The target was a bacterial protein containing a DUF551 domain, and the binder was a 124-residue nanobody. The binding site lay mostly on loops, with some strand, and mixed aromatic side chains with acidic ones.

Target sequence: MTGERDTTMQTEWQPISTAPKDGTEFNAYRPDQGVFTCRHAHAEEFVAKDMNGDPVEEYPDFECWWHDRWGWLEGDETPTHWTPLPPAPEREGAG

Starting nanobody: EVQLVESGGGLVQPGGSLRLSCAASGRSIRLFNTGWYRQAPGKGRELVAGILAFSTITGYADSVKGRFTISRDNAKNTLYLQMNSLRPEDTAVYYCAFGIGPSWPTNEDDVDYWGQGTLVTVSS

Folding the sequences together gives this model.
């Protein structure tokens, strides 16, 4: 069972409903945006501050998909599919 | 891409009221920390009111507390600033400003999107 295609360039795309919610980054897809890196996040990971720079103790905890440049993604901005990130190259990671 | 269009500025007497609107397009307004900056002639921009993303938590500069009320209508994708008891020192160009992340961007360089500005003049 060797000549398999498990070395394919891309893991099978899965519906976003099966995506990890533990903060693991993954490839996300949305037809109008293409492929981008995404993860699940909780608002509590980020310390919200008021205009004086003080932490906001009553900020609602919520959870949603997160992109480092676009922020929270919900509604029609929700990814439709996901696949795991490929593993890092061994030699390039060594430098 | 987000585009912001302000309206509602104008000339008003001291003690009067105005309501500014900021119509957003491209993305849902609730995703952002939103606020109003103002820039008086010859001065820098200052943040006068803000609403944190995904919440009803608001903040105001001391100079406008009790007179200005910020609000957000998610269905219309519009941010508002109700300005009451206006004073001549409130004369400025008012800008709506949107930021990504959990905090108001106290530094204007950290604002992600700006509107074009709307002029408010408070004068006898």
């Amino acid at each position: 069972m060797t000549g398999e295609r498990d070395t394919t360039m891309q893991t099978e795309w899965q519906p976003i409903s099966t995506a990890p919610k533990d903060g693991t980054e993954f490839n996300a897809y949305r037809p109008d945006q293409g492929v981008f890196t995404c993860r699940h996040a909780h608002a509590e990971e980020f310390v919200a501050k008021d205009m004086n720079g003080d932490p906001v103790e009553e900020y609602p905890d919520f959870e949603c998909w997160w992109h480092d440049r676009w922020g929270w993604l919900e509604g029609d901005e929700t990814p439709t599919h996901w696949t795991p990130l490929p593993p890092a190259p061994e030699r390039e990671g060594a430098g | 891409e987000v585009q912001l269009v302000e309206s509602g500025g104008g000339l008003v007497q001291p003690g009067g009221s105005l309501r500014l609107s900021c119509a957003a397009s491209g993305r849902s307004i609730r995703l952002f920390n939103t606020g109003w900056y103002r820039q008086a002639p010859g001065k820098g921009r200052e943040l006068v009111a803000g609403i944190l993303a995904f919440s009803t938590i608001t903040g105001y500069a001391d100079s406008v507390k009790g007179r200005f009320t910020i609000s957000r209508d998610n269905a219309k994708n519009t941010l508002y600033l109700q300005m009451n008891s206006l004073r001549p020192e409130d004369t400025a160009v008012y800008y709506c400003a949107f930021g990504i992340g959990p905090s108001w961007p106290t530094n204007e360089d950290d604002v992600d999107y700006w509107g074009q500005g709307t002029l408010v003049t408070v004068s006898s």

Every structure and binding effect described here was predicted by computer, and none was measured. Numbering is sequential along each chain and follows no antibody scheme.

At the start, the nanobody's CDR1 loop met the target's Trp70, Trp72, Glu74 and Glu77. CDR2 lay mainly along the target's stretch from Val56 to Phe62, while CDR3 reached its Phe46 to Met51 loop and Trp70. Each step altered the parent sequence, meaning the best design so far.

The first step combined R27N, L52I and A53T, and was predicted to be a strongly affinity-reducing change. The binder's Arg27 had formed a salt bridge with the target's Glu77, rested against its Trp70, and hydrogen-bonded to its backbone at Trp70 and Trp72. Asparagine, shorter and uncharged, probably could not do all this. However, the variant could not be placed reliably on the target, and any of the substitutions might have contributed. The parent sequence stayed.

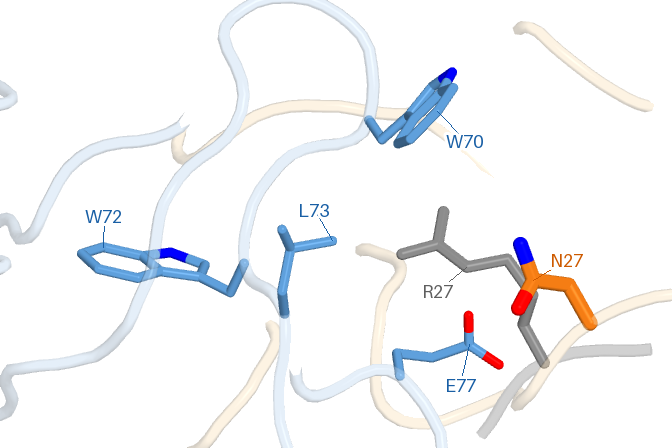
R27N is shown near the target's Trp70, Trp72 and Glu77, with the old side chain gray, the new one orange and target residues blue. Only one of the repeated predictions is pictured each time, with dashes for its possible hydrogen bonds; a bond that most other predictions lack is treated as absent in the text.

Engineered into the parent sequence, L31F, L52A and I57T greatly loosened predicted binding and were dropped. The binder's Leu31 had touched the target's Trp72 and Glu74, while its Leu52 and Ile57 had covered the target's Val56 and Tyr59. Shrinking both CDR2 side chains may have uncovered that hydrophobic patch, though no dependable model of the complex emerged.

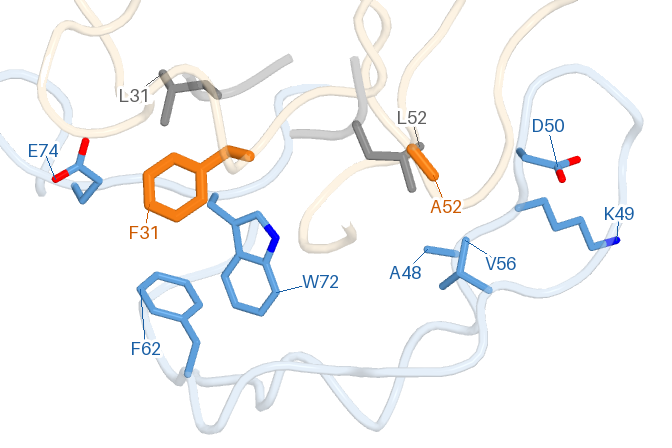
L31F and L52A are shown among target residues including Val56, Phe62, Trp72 and Glu74.

The R27D variant showed sharply reduced binding in the prediction and was discarded. Its placement was uncertain, but this substitution isolated position 27. Aspartate put a negative charge where arginine had paired with the target's Glu77, plausibly turning attraction into repulsion.

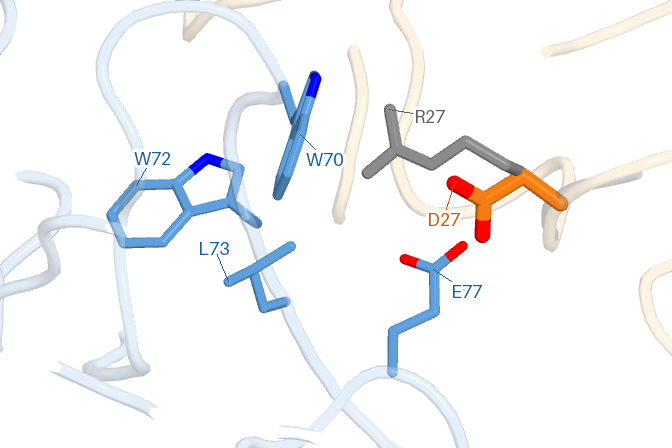
R27D is overlaid on the parent's pose beside the target's Trp70, Trp72 and Glu77.

With R27W, L52M and S55I, the modelled interaction suffered, and the parent sequence was kept. Tryptophan offers a broad surface for an aromatic site but cannot form a salt bridge with the target's Glu77. Without a trustworthy structure, its effect could not be separated from those of the CDR2 substitutions.

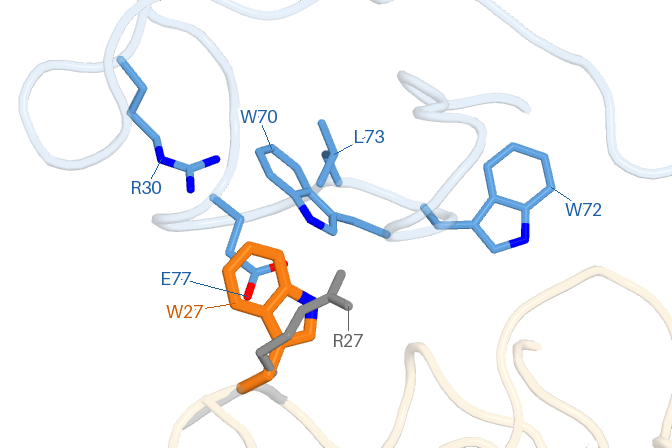
R27W is overlaid on the parent's pose near the target's Arg30, Trp70, Trp72 and Glu77.

For G26R, R27L and S55L, predicted binding moved steeply downward, and none was retained. The binder's Gly26 had made no lasting contact, and its Ser55 had sat against the target's Tyr59 and Pro60. The new contacts were unresolved, but an arginine one position earlier did not rescue this combination.

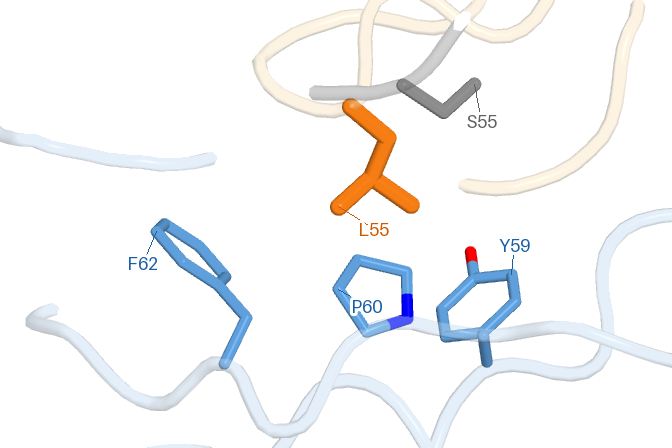
S55L is shown beside the target's Tyr59, Pro60 and Phe62.

With G50L, L52Q and S103F, the binder was expected to bind less tightly, so the parent sequence stood. The new Leu50 leaned on the target's Met51, but polar Gln52 left the target's Val56 and Tyr59. The binder's Phe103 only grazed the target's Val47 and Lys49, whose backbone serine had hydrogen-bonded. The backbone hydrogen bond from the binder's Ala53 to the target's Tyr59 also went. Together, the losses apparently outweighed the added packing.

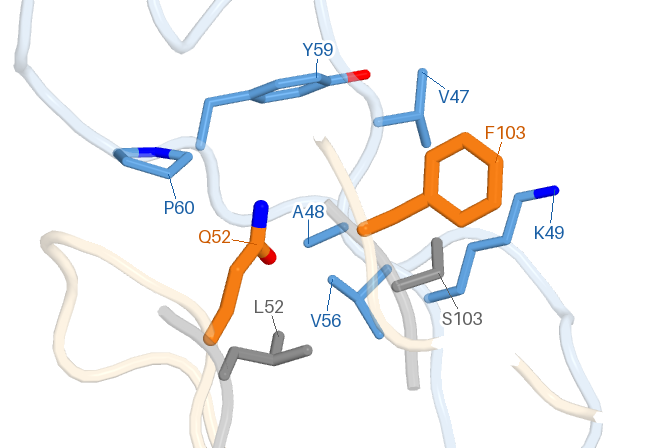
L52Q and S103F are shown with the target's Val47, Lys49, Val56 and Tyr59.

S103Y alone was computed to be roughly affinity-neutral and was not adopted. Tyrosine gave up serine's hydrogen bonds to the target's backbone and lay against its Val47. Either the new packing compensated, or those bonds had contributed little.

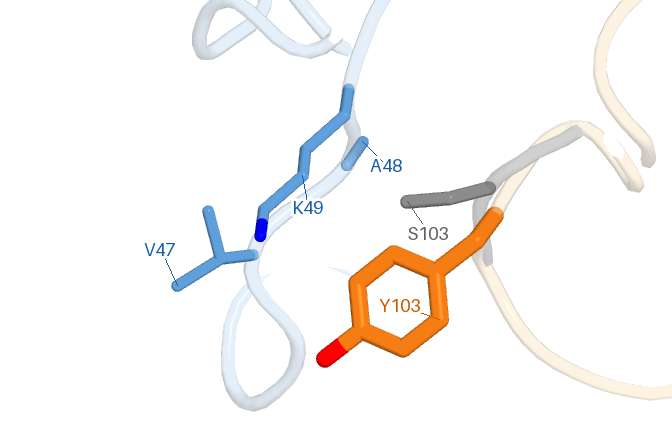
S103Y is shown beside the target's Val47, Ala48 and Lys49.

Introduced together, S55T, I100V and P102I roughly preserved predicted binding, leaving the parent sequence in place. Threonine kept serine's contacts, and valine touched the target's Arg69 as well as Trp70. Isoleucine retained proline's contacts with the target's Phe46 and Ala48 and added Tyr59 and Trp72. Wider contact did not in itself make a better design.

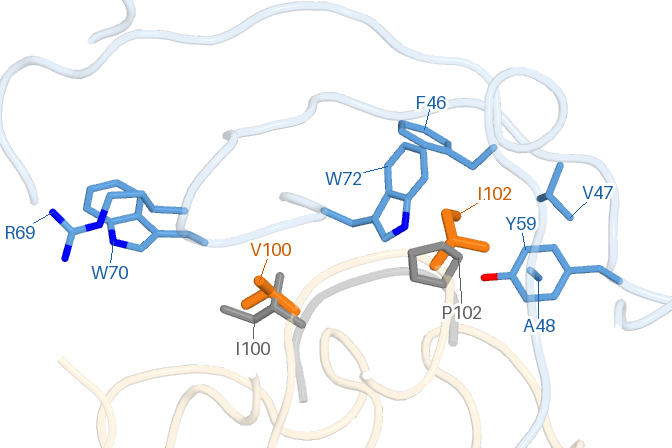
P102I and I100V are shown among the target's Phe46, Tyr59, Arg69, Trp70 and Trp72.

The variant with P102I alone showed improved predicted binding and became the parent sequence. Here isoleucine nestled among the target's Ala43, Phe46, Pro60 and Trp72, and its branched hydrocarbon probably filled that hydrophobic space better than proline's compact ring. Nearby contacts rearranged, and the binder's Ala53 lost its hydrogen bond. In the previous step, S55T, I100V or both had apparently masked the benefit.

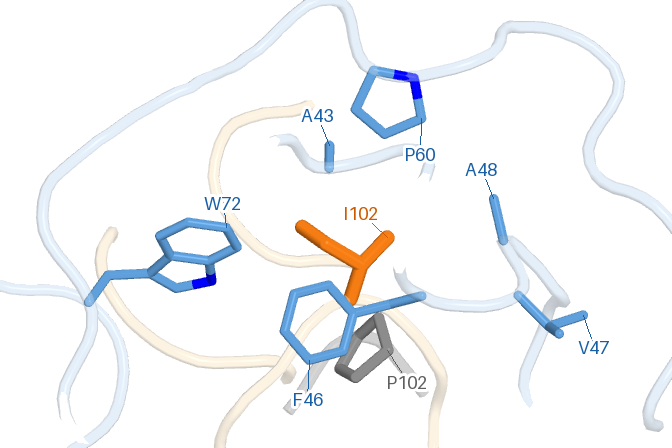
P102I is shown with the target's Ala43, Phe46, Pro60 and Trp72.

The next step brought L31V, F54M and G99K, and the computed interaction benefited, so all three joined P102I in the parent sequence. Valine touched the target's Trp72 and Glu74, where leucine had by then touched only Trp72. Methionine kept phenylalanine's contacts with the target's Phe62, Trp72 and Glu74 and also reached Cys64, perhaps because a flexible chain followed the surface better than a rigid ring. The binder's Lys99 made no persistent contact. No single substitution could be credited.

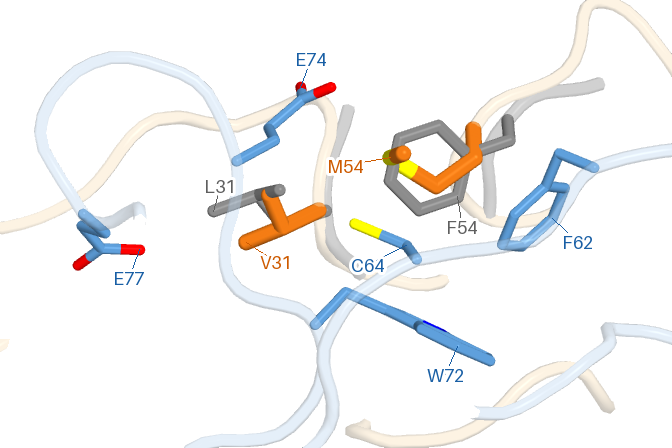
F54M and L31V are shown with the target's Phe62, Cys64, Trp72 and Glu74.

S55F sent predicted binding sharply downward and was rejected. Serine had touched only the target's Pro60, whereas phenylalanine also reached Ala48, Val56 and Tyr59. However, the binder's Leu52 and Ile102 both came off the target's Pro60, and the binder's Gly101 lost a backbone hydrogen bond to the target's Trp72. The ring may have won its contacts by displacing its neighbours.

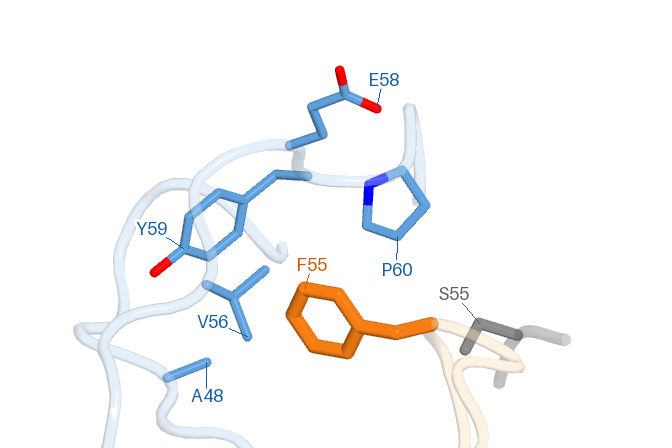
S55F is shown among the target's Ala48, Val56, Tyr59 and Pro60.

With L52S, the binder was expected to bind far less tightly, and leucine was retained. It had rested on the target's Pro60 in this parent, and on Val56 and Tyr59 earlier. The variant had no well-defined bound arrangement, but small, polar serine presumably could not supply that hydrophobic cover.

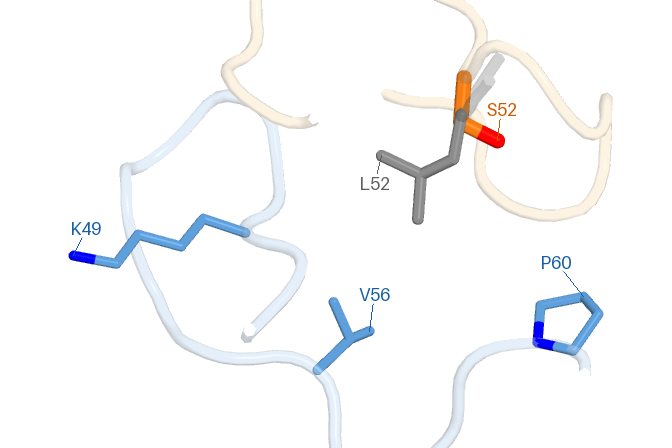
L52S is shown near the target's Lys49, Val56 and Pro60.

The combination of V31G, S55G and S103F was predicted to reduce affinity greatly and was set aside. The glycines removed side chains that had touched the target's Trp72, Glu74 and Pro60, and may have made the binder's loops floppier. Phenylalanine added bulk where serine had met the target's Ala48. The modelled complex was too uncertain to distinguish these effects.

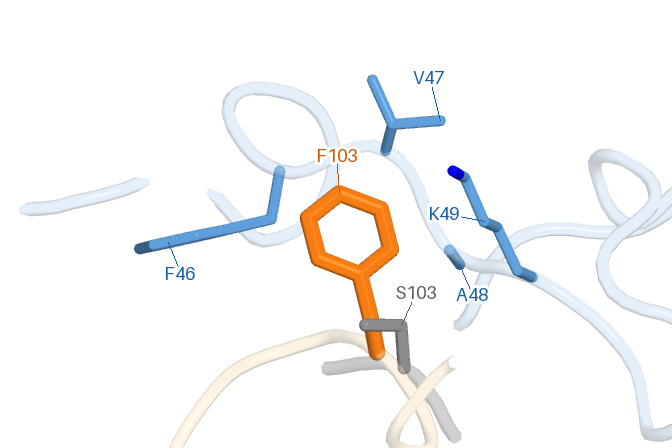
S103F is overlaid on the parent's pose beside the target's Phe46 to Lys49.

Built into the parent sequence, A53W severely loosened predicted binding and was not kept. Alanine had only brushed the target's Phe62 and Trp72. Tryptophan pressed against the target's Ala43 and Trp72, but the binder's Leu52 and Ile57 left the target's Pro60, and the binder's Gly101 lost its hydrogen bond. As at position 55, a large ring seemed to disturb the surrounding fit.

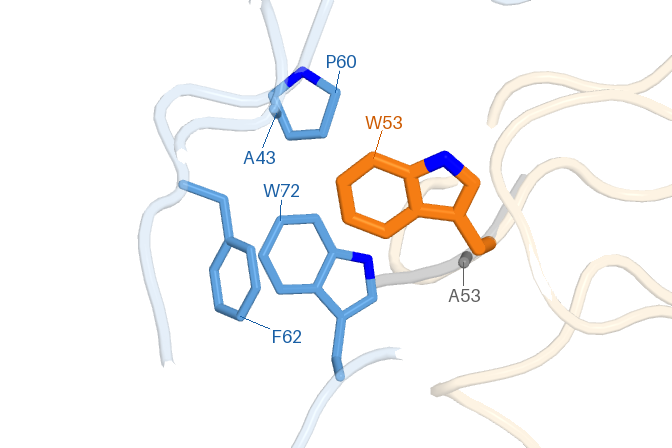
A53W is shown with the target's Ala43, Pro60, Phe62 and Trp72.

The R27F variant showed reduced binding in the model, so arginine stayed. Phenylalanine still touched the target's Glu77, but the salt bridge and arginine's hydrogen bonds to the target's backbone were gone. A new backbone hydrogen bond from the binder's Ser28 to that glutamate apparently could not make up for them.

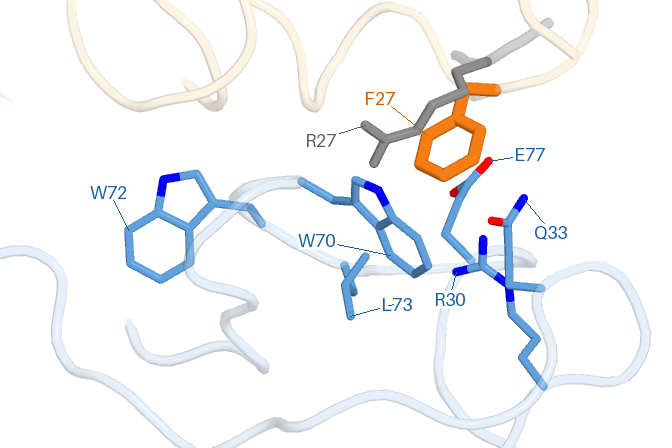
R27F is shown near target residues including Trp70, Trp72 and Glu77.

With R30K, G59N and G101E, the predicted interaction suffered badly, and the parent sequence remained. Lysine preserved the salt bridge to the target's Glu74, and asparagine met its Asp50 and Met51. Glutamate lay against the target's Trp72 without glycine's backbone hydrogen bond, and the nanobody shifted on the site. An acidic side chain may have been hard to accommodate on this already acidic surface, although G101E was not tested alone.

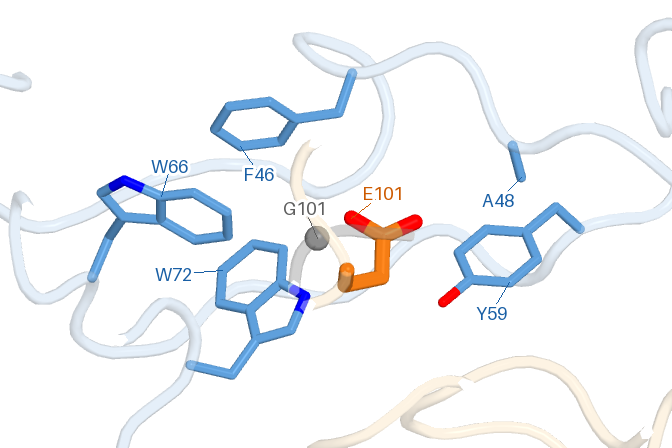
G101E is shown among the target's Phe46, Tyr59, Trp66 and Trp72.

For I100P, predicted binding moved upward, and the substitution was carried forward. Isoleucine had touched the target's Trp66 and Trp70, while proline kept only Trp70. The binder's Leu52 returned to the target's Val56 and Tyr59, and the binder's Ala53 regained its hydrogen bond. In exchange, the binder's Gly101 bond and some packing on the target's Pro60 were lost. Similar rearrangements had accompanied poorer variants, so the contacts did not explain the gain. Proline may have stiffened CDR3 in a suitable shape.

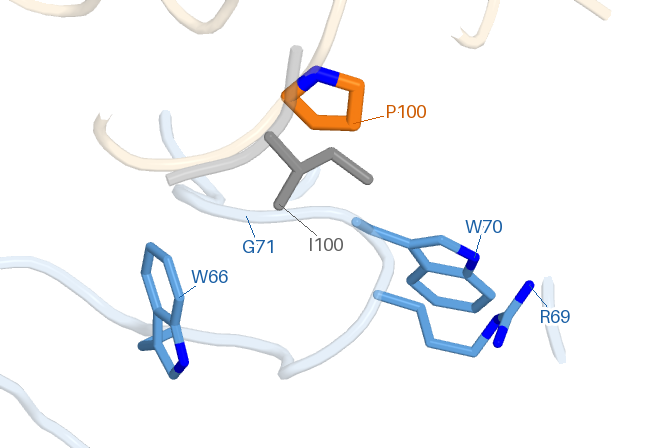
I100P is shown beside the target's Trp66, Arg69, Trp70 and Gly71.

The best design overall carried L31V, F54M, G99K, I100P and P102I. It was predicted to bind far better than the starting nanobody, and its interface was modelled with confidence.

Final nanobody: EVQLVESGGGLVQPGGSLRLSCAASGRSIRVFNTGWYRQAPGKGRELVAGILAMSTITGYADSVKGRFTISRDNAKNTLYLQMNSLRPEDTAVYYCAFKPGISWPTNEDDVDYWGQGTLVTVSS

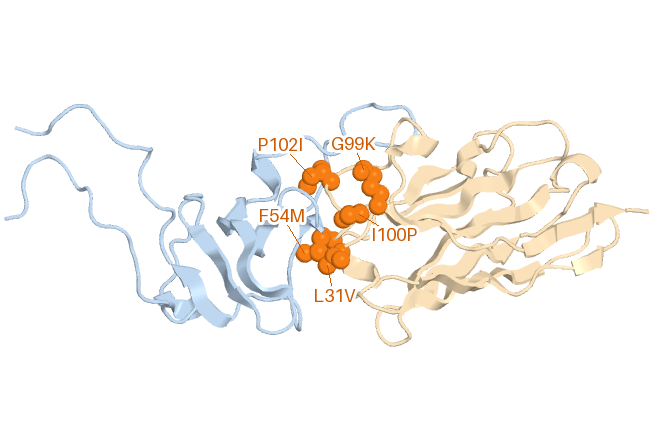
The whole final complex is shown with the target pale blue, the binder pale orange and the side chains that differ from the start as orange spheres.

Against this target, the predictions favored positive charges facing its glutamates, together with hydrophobic packing from medium-sized side chains. In CDR1, they favored arginine at 27, which engaged both the target's Glu77 and its backbone, and every variant lacking it fared worse. The binder's Arg30 paired with the target's Glu74, though it was never varied alone.

In CDR2, they favored leucine at 52, alongside isoleucine at 57, over the target's Val56 and Tyr59, with small residues at 53 and 55. Methionine at 54, valine at 31 and lysine at 99 were supported only as a group. In CDR3, they favored proline at 100 against the target's Trp70, isoleucine at 102 among its Phe46, Trp66 and Trp72, and more tentatively glycine at 101. Position 103 accepted serine or tyrosine, while the binder's Trp104 and framework Leu47, both touching the target's Met51, went untested. The predictions argued against removing the positive charge at 27, putting a small or polar residue at 52, or placing bulky aromatic rings at 53 or 55, even when those rings made new contacts.